Edits to an antibody Fv against a nuclear transport factor 2 family protein

Target, from Paraburkholderia caledonica: MTSAELVQRNRAALDRFLAAWATRDPDAVLDSVHQDFVYSASVGPEPGSTWRTREAIREGLKAMFAYDEGCETEISDIQIHEEVGFQTWVYRFKHEDGSHHTSYGCDLLRFKDGKLIEKNAFRKVLTPPLSDTETTGSESSSIEV

Starting Fv: VH: EVQLEQSGAELMKPGASVKISCKATGYIYNSLYMEWIKQRPGHSLEWIGEINLKTGRTYYNEKVKGKVTFTADASSNTAYMQLSSLTSEDSAVYYCAREGRFNRYWGQGTTLTVSS VL: DIELTQSPATLSVTPGDSVSLSCRASQSVDTFLHWYQQKSHESPRLLIKYATTLASGIPSRFSGSGSGTDFTLSINSVETEDFGVYFCQQLGSYTSTFGGGTKLDIK

Predicted structure:
């Protein structure tokens, strides 16, 4: 199989996975992926949650769909290089009080036998701007990191 | 706020069948699944199974295989559990439960009494 | 099936005491474990979601810890309203199971 044929096959696999993901149905997602699929979530306790069995992935998907409930999703920057891939995503939330927030992230992807076998997701942490008044107002010169 | 309203108490004879309903009202956030749980008096909770309300896919505890059937009506947001061939072992309170974003919602329970 | 063993079976305390309740799984359930409180003639009430996350509306004196097979529910400074039976539930397998419960009594 040529490199171009691999990319085309794996893009189709990613598209099937993304269609299943859009349904927010864990069973549909599991039906769309390789039997040995591994899901590393973009949030969770240190050092991050990784689910390696279909039973754990199913419950993990329930948890993640709850965590991200109600977001508007944009997937972009899809790149596939033979059996590995990458995509970025933006989740836009509109809360009941009328406030909004946006989460940014990316996925590292692996493919096998024409199916997605790994989704390793990362969420960008957004922190408030540093304030000089708290550190310098007490004669501190320290910069947070 | 999600509320789960279950059908009323049932008094049944051995060998009969019964169908218990659970209707969800209010905003339903994230879960497609309705779980069913049994509790006999003075005992712990026993998971019966769950149904995917969107697809009708079911998962049953092996111990209740052939005893229990789940169905759902998506248009009315109602799940059903049918118990067949009732025995005194089926006398219990039956709960439905559903995952929410920050909580888990439980029905009020349906008491089933099977007596000869 | 994954068995959940809760201990102790009964715990008698005085209001203001701090307590820890144990739930042990026969095999790993990752963090997929919930804690419930059930009072007489009521539906169970979720306290802790996925081992550590405090459910909405639950007082901060409740906390959960653990992963894999060993889980703990902690109550800091028990109040009179906290008496009842506490159950754990695992969701790490297609067949979910509950522990036998811990009854928390007042002295």
């Amino acid at each position: 199989m040529t490199s171009a044929e691999l990319v085309q096959r794996n893009r189709a696999a990613l598209d099937r996975f993304l269609a299943a993901w859009a349904t927010r149905d864990p069973d549909a997602v599991l039906d769309s992926v390789h039997q040995d699929f591994v899901y590393s979530a973009s949030v969770g306790p240190e050092p991050g949650s990784t689910w390696r069995t279909r039973e754990a992935i199913r419950e993990g998907l329930k948890a993640m769909f709850a965590y991200d409930e109600g977001c508007e999703t944009e997937i972009s920057d899809i790149q596939i290089h033979e059996e590995v891939g990458f995509q970025t995503w933006v989740y836009r939330f509109k809360h009941e009080d009328g406030s909004h927030h946006t989460s940014y992230g990316c996925d590292l992807l692996r493919f096998k036998d024409g199916k997605l076998i790994e989704k390793n997701a990362f969420r960008k942490v957004l922190t408030p701007p540093l304030s000089d008044t708290e550190t310098t107002g007490s004669e501190s010169s320290s910069i947070e990191v | 706020e999600v509320q789960l309203e279950q059908s009323g108490a049932e008094l049944m004879k051995p060998g009969a069948s019964v169908k218990i309903s659970c209707k969800a009202t209010g905003y339903i956030y994230n879960s497609l699944y309705m779980e069913w749980i049994k509790q006999r008096p003075g005992h712990s909770l026993e998971w019966i199974g769950e149904i995917n309300l969107k697809t009708g896919r079911t998962y049953y505890n092996e111990k209740v295989k052939g005893k229990v059937t789940f169905t759902a009506d998506a248009s009315s947001n109602t799940a059903y559990m049918q118990l067949s061939s009732l025995t005194s072992e089926d006398s219990a309170v039956y709960y439905c439960a559903r995952e929410g974003r920050f909580n888990r919602y439980w029905g009020q329970g349906t008491t089933l009494t099977v007596s000869s | 099936d994954i068995e959940l063993t809760q201990s102790p079976a009964t715990l008698s305390v005085t209001p203001g005491d701090s307590v820890s309740l144990s739930c042990r799984a026969s095999q790993s359930v990752d963090t997929f474990l919930h804690w419930y409180q059930q009072k007489s003639h009521e539906s169970p009430r979720l306290l802790i979601k996925y081992a550590t996350t405090l459910a909405s509306g639950i007082p901060s004196r409740f906390s959960g810890s653990g992963s894999g097979t060993d889980f703990t529910l902690s109550i800091n400074s028990v109040e009179t309203e906290d008496f009842g039976v506490y159950f754990c539930q695992q969701l790490g397998s297609y067949t979910s199971t509950f522990g036998g419960g811990t009854k928390l009594d007042i002295k």

The site is largely helical and rich in charge. It includes target Asp27, Glu55, Arg58, Glu59 and Lys62, bordered by loop residues Asp25 and Glu69 and strand residue Trp51. All structures and outcomes here are computed predictions, and none comes from an experiment. Numbering is sequential along each chain, and residues without a chain label belong to the target. Each variant is built on and compared with the incumbent, the best design so far.

Variant 1 combines heavy-chain Y27P and N52D with light-chain Y94F, and predicted affinity decreases sharply. No reliable pose emerges. In CDR-H2, heavy-chain Asn52 originally hydrogen-bonds to Asp25 and Asp27, so an aspartate there may be repelled.

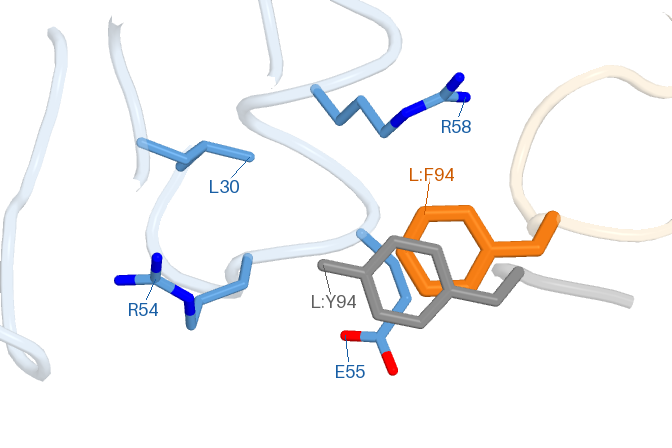
Light-chain Y94F near target Glu55 and Arg58, with the old side chain gray, the new one orange and target residues blue. Throughout, dashed lines are the polar contacts of just the one model drawn; the discussion ignores those that don't recur across predictions.

With heavy-chain Y33F, Y59R and R101F, variant 2 decreases predicted affinity. Both replaced tyrosines lose hydrogen bonds to Asp27. Heavy-chain Arg59 forms a salt bridge with Glu55 but sits near the like-charged Arg58, and light-chain Tyr94 loses its contacts with both. New packing by heavy-chain Phe101 on Ala66 and Glu69 apparently does not compensate.

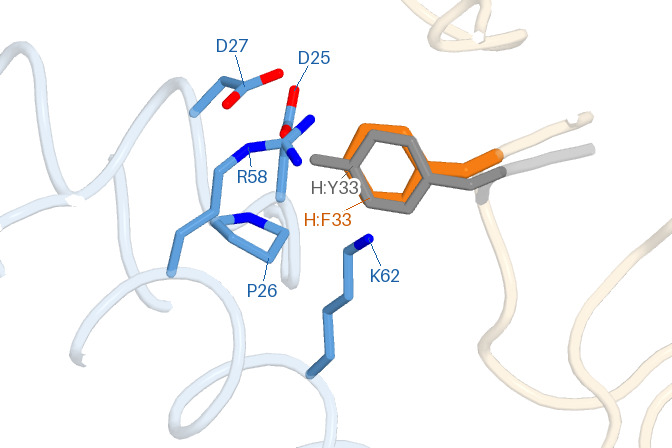
Heavy-chain Y33F beside target Asp27, Arg58 and Lys62.

Variant 3 carries heavy-chain Y29S and Y33E with light-chain G92A, and the decrease in predicted affinity is large. In CDR-H1, heavy-chain Tyr33 packs on Pro26, Arg58 and Lys62; the glutamate keeps only Lys62 and approaches the acidic Asp25. The pose shifts, and CDR-H2 loses hydrogen bonds to Asp25 and Asp27.

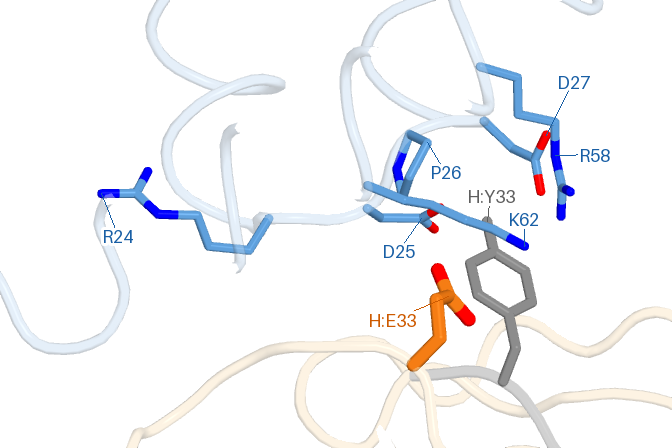
Heavy-chain Y33E among target Asp25, Pro26, Arg58 and Lys62.

Heavy-chain Y33E with light-chain G92A and S93T, variant 4, also decreases predicted affinity steeply. Its pose is too uncertain to interpret. Either edit shared with variant 3 could be responsible, including the added methyl group in CDR-L3, near Glu55 and Ala56.

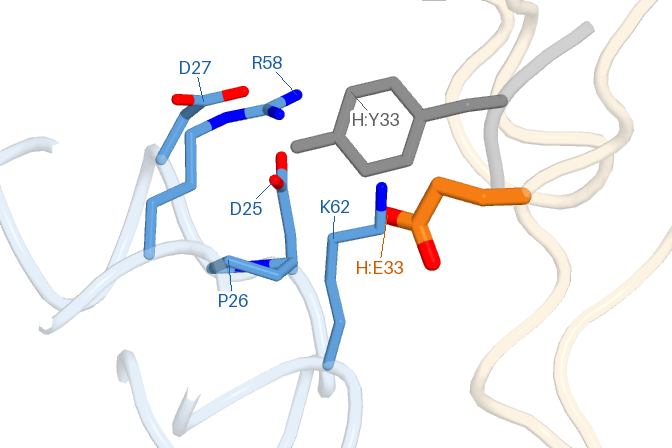
Heavy-chain Y33E with target Asp27, Arg58 and Lys62.

In variant 5, heavy-chain Y59H joins light-chain F32W and L91Y, and predicted affinity decreases greatly. Again no dependable pose results. Light-chain Phe32 already lies against Trp51, Ala56, Glu59 and Gly60, and light-chain Leu91 against Glu59, so larger side chains may crowd this helix.

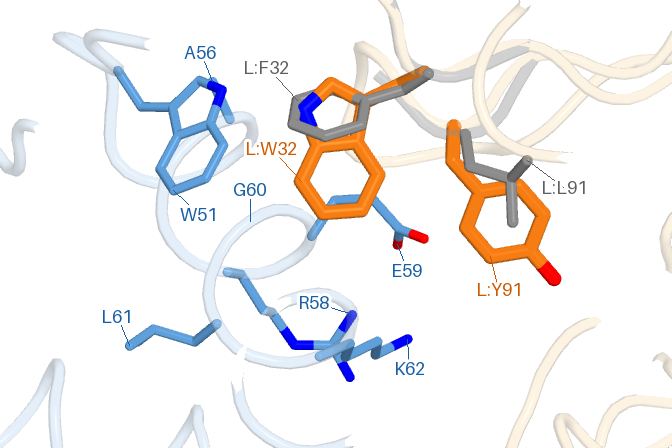
Light-chain F32W and L91Y near target Trp51 and Glu59, with the variant overlaid on the earlier pose.

Variant 6 introduces heavy-chain Y29S and T55S with light-chain S93G, and predicted affinity increases. Light-chain Ser93 only grazes Glu55, whereas the glycine's backbone hydrogen-bonds to Arg58, Glu59 and Lys62. Removing the side chain plausibly lets CDR-L3 settle against the helix, although this edit is not isolated. The new heavy-chain serines make little or no contact. This variant becomes the incumbent, with all three edits carried forward.

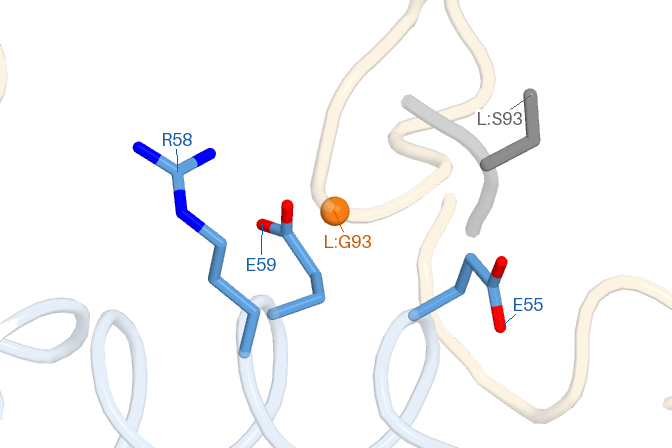
Light-chain S93G near target Glu55, Arg58 and Glu59, with the old binder overlaid on the new pose.

Heavy-chain S29E, Y59H and R101I make up variant 7, whose predicted affinity decreases markedly. The glutamate finds no steady partner, the histidine bonds to Arg58 instead of Asp27, and the isoleucine in CDR-H3 only brushes Glu69, where the arginine packs. Light-chain Gly93 also loses its bonds to Arg58 and Glu59.

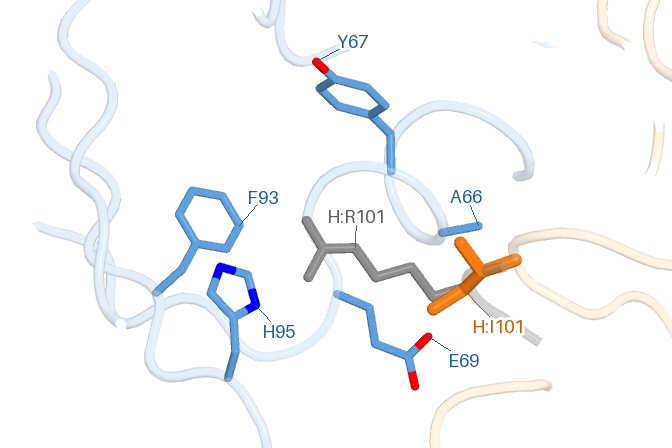
Heavy-chain R101I near target Ala66, Tyr67 and Glu69.

Variant 8, with heavy-chain Y59W and R101Y and light-chain Y94R, shows another large decrease in predicted affinity. The tryptophan packs on Asp27 without hydrogen-bonding to it, and the new tyrosine trades Glu69 for Ala66 and Tyr67. Light-chain position 94 and heavy-chain Tyr33 both stop packing on Arg58, which may dislike a neighboring positive charge.

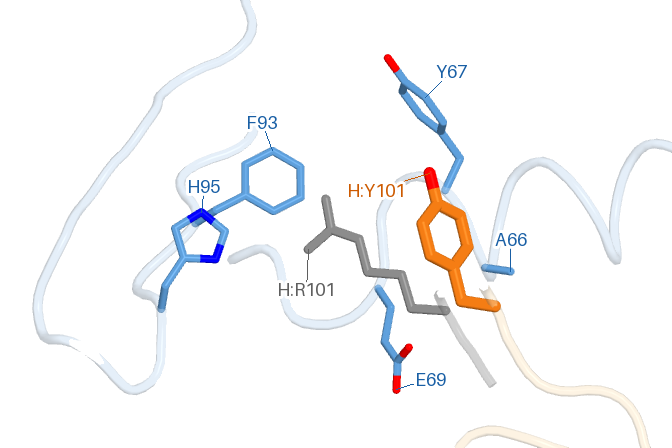
Heavy-chain R101Y near target Ala66, Tyr67 and Glu69.

Heavy-chain Y59L with light-chain D30L and Y94F, variant 9, leaves predicted affinity essentially unchanged, and the incumbent stays. The leucines give up hydrogen bonds to Asp27 and Trp51, respectively, and the phenylalanine keeps Glu55 but not Arg58. The contacts do not explain this tolerance, which suggests that neither bond is essential.

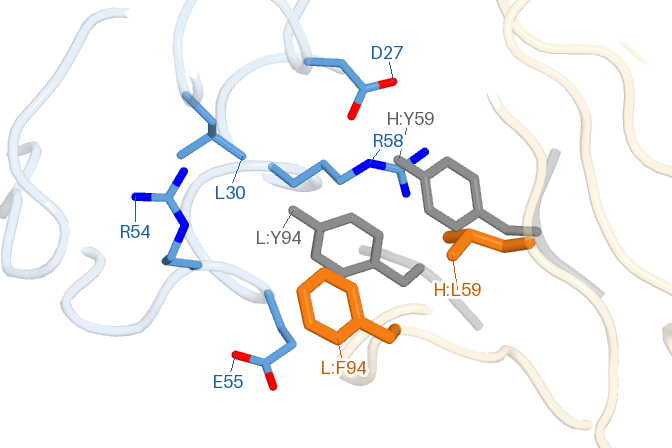
Light-chain Y94F and heavy-chain Y59L near target Asp27, Glu55 and Arg58.

Variant 10 alters CDR-H1 with heavy-chain N30G, S31V and Y33E, and predicted affinity increases. The valine packs on Lys62, Phe65 and Ala66, a largely nonpolar surface that the serine does not engage. The glutamate, though still near Asp25, now forms a salt bridge with Arg58, while the glycine gives up a backbone bond to Glu69. Given variants 3 and 4, Y33E seems to depend on context, perhaps on a more flexible, better anchored loop. All three edits pass into the new incumbent.

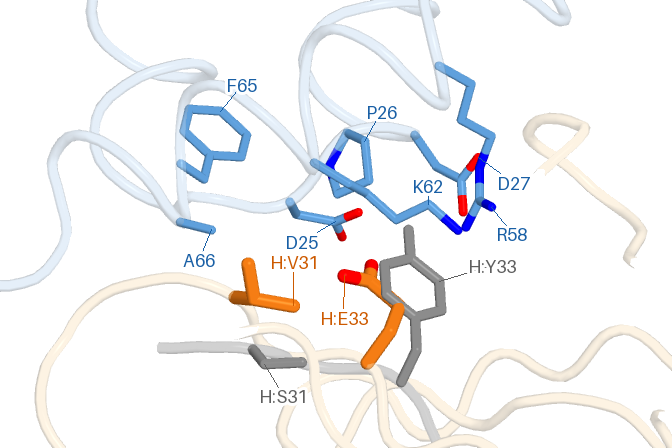
Heavy-chain Y33E and S31V against target Arg58, Lys62, Phe65 and Ala66.

For variant 11, heavy-chain G100Y and Y105S with light-chain G93H, predicted affinity decreases sharply. The histidine lacks the glycine's backbone bonds to the helix. The new tyrosine packs on Glu69, but the pose shifts and heavy-chain Val31 leaves Phe65 and Ala66. Bulk at either former glycine could be the cause.

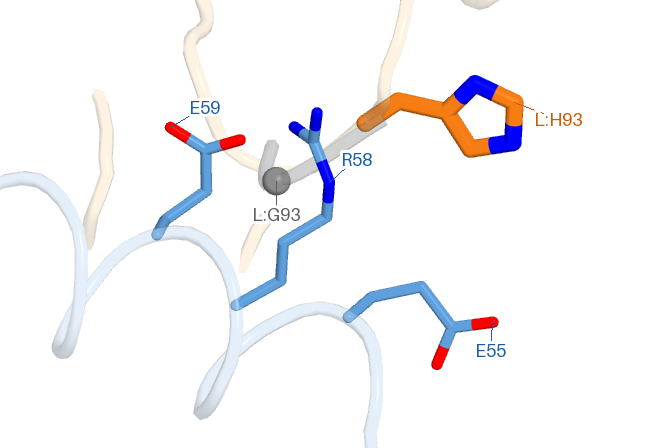
Light-chain G93H beside target Glu55, Arg58 and Glu59.

Heavy-chain G30F and E33Y with light-chain Y94E give variant 12 a large decrease in predicted affinity. The restored tyrosine bonds to Asp27, but the salt bridge to Arg58 is gone. The phenylalanine makes no steady contact, and light-chain Glu94 faces the like-charged Glu55. The pose moves, again pulling heavy-chain Val31 off Phe65 and Ala66.

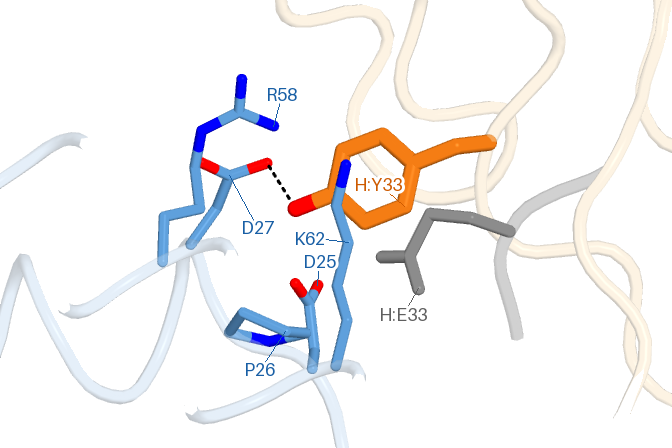
Heavy-chain E33Y among target Pro26, Asp27, Arg58 and Lys62.

Variant 13 pairs heavy-chain L32M and R101Y with light-chain Y50F, and predicted affinity decreases steeply. No trustworthy pose is obtained. In the incumbent, heavy-chain Arg101 bonds to the Tyr67 backbone and light-chain Tyr50 to Glu59, so removing these polar groups may contribute.

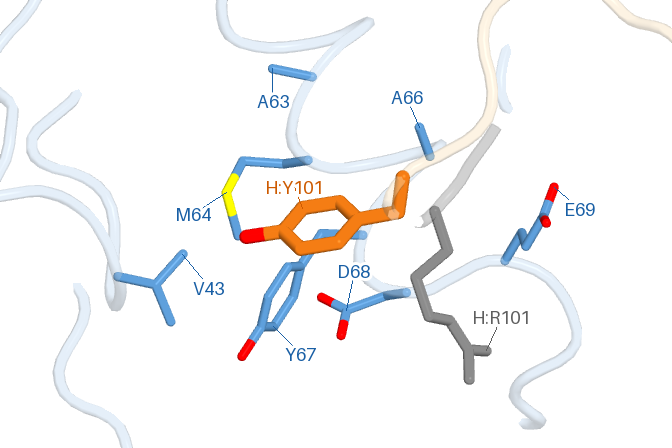
Heavy-chain R101Y near target Tyr67 and Glu69, with the variant overlaid on the earlier pose.

With heavy-chain I28T and L32N and light-chain T53Q, variant 14 holds predicted affinity about level and is not retained. The threonine gains a hydrogen bond to Glu69, while the asparagine loses most of the leucine's packing on Arg24, changes that may cancel. Light-chain position 53 makes no steady contact either way.

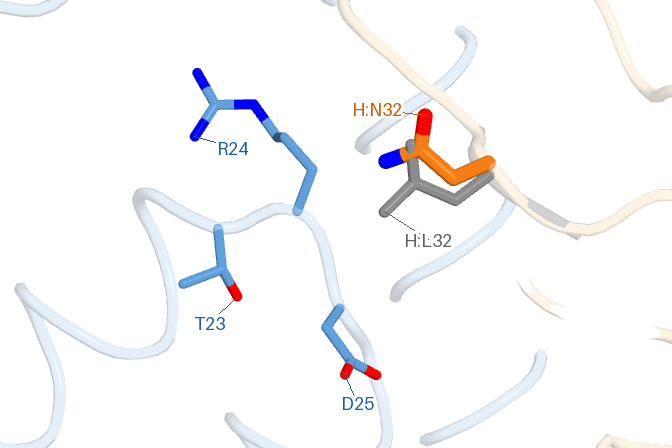
Heavy-chain L32N beside target Thr23 and Arg24.

Variant 15 carries heavy-chain V31I, S55K and R101P, and predicted affinity decreases greatly. The lysine gains a salt bridge with Asp25, but the isoleucine loses the valine's packing and the proline cannot reproduce the bond to Tyr67. Heavy-chain Glu33 also loses Arg58, and light-chain Tyr50 its bond to Glu59.

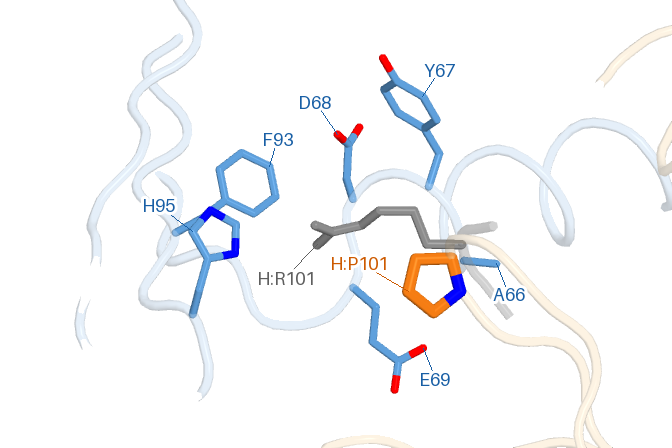
Heavy-chain R101P near target Ala66, Tyr67 and Glu69.

The best design is variant 10, with a confidently modelled interface and a large increase in predicted affinity over the start. It carries heavy-chain Y29S, N30G, S31V, Y33E and T55S and light-chain S93G.

Final Fv: VH: EVQLEQSGAELMKPGASVKISCKATGYISGVLEMEWIKQRPGHSLEWIGEINLKSGRTYYNEKVKGKVTFTADASSNTAYMQLSSLTSEDSAVYYCAREGRFNRYWGQGTTLTVSS VL: DIELTQSPATLSVTPGDSVSLSCRASQSVDTFLHWYQQKSHESPRLLIKYATTLASGIPSRFSGSGSGTDFTLSINSVETEDFGVYFCQQLGGYTSTFGGGTKLDIK

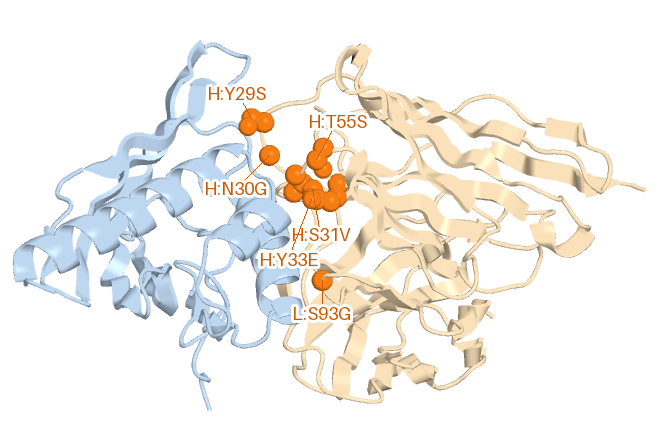
The final complex, with the target pale blue, the binder pale orange and side chains that differ from the start as orange spheres.

The predictions favor a close fit along the helix from Glu55 to Ala66, although no edit is tested alone. Acidic heavy-chain Glu50 and, in a suitable loop, heavy-chain Glu33 meet Arg58, with the former also pairing with Lys62. Glycine at light-chain 93 permits backbone bonds, and a compact hydrophobic residue at heavy-chain 31 covers Phe65 and Ala66. Light-chain Phe32, Leu91 and Tyr50 surround Glu59, and an uncharged aromatic at light-chain 94 lies on Glu55.

At the acidic flanks, the predictions favor basic side chains: heavy-chain Arg57 at Asp27, and heavy-chain Arg98 and Arg101 at Glu69. Every variant replacing heavy-chain Arg101 decreases predicted affinity. Other changes to avoid, on the same combined evidence, are added bulk at light-chain 32 and 91 to 93, charge at light-chain 94, and new contacts gained at the expense of the central helix.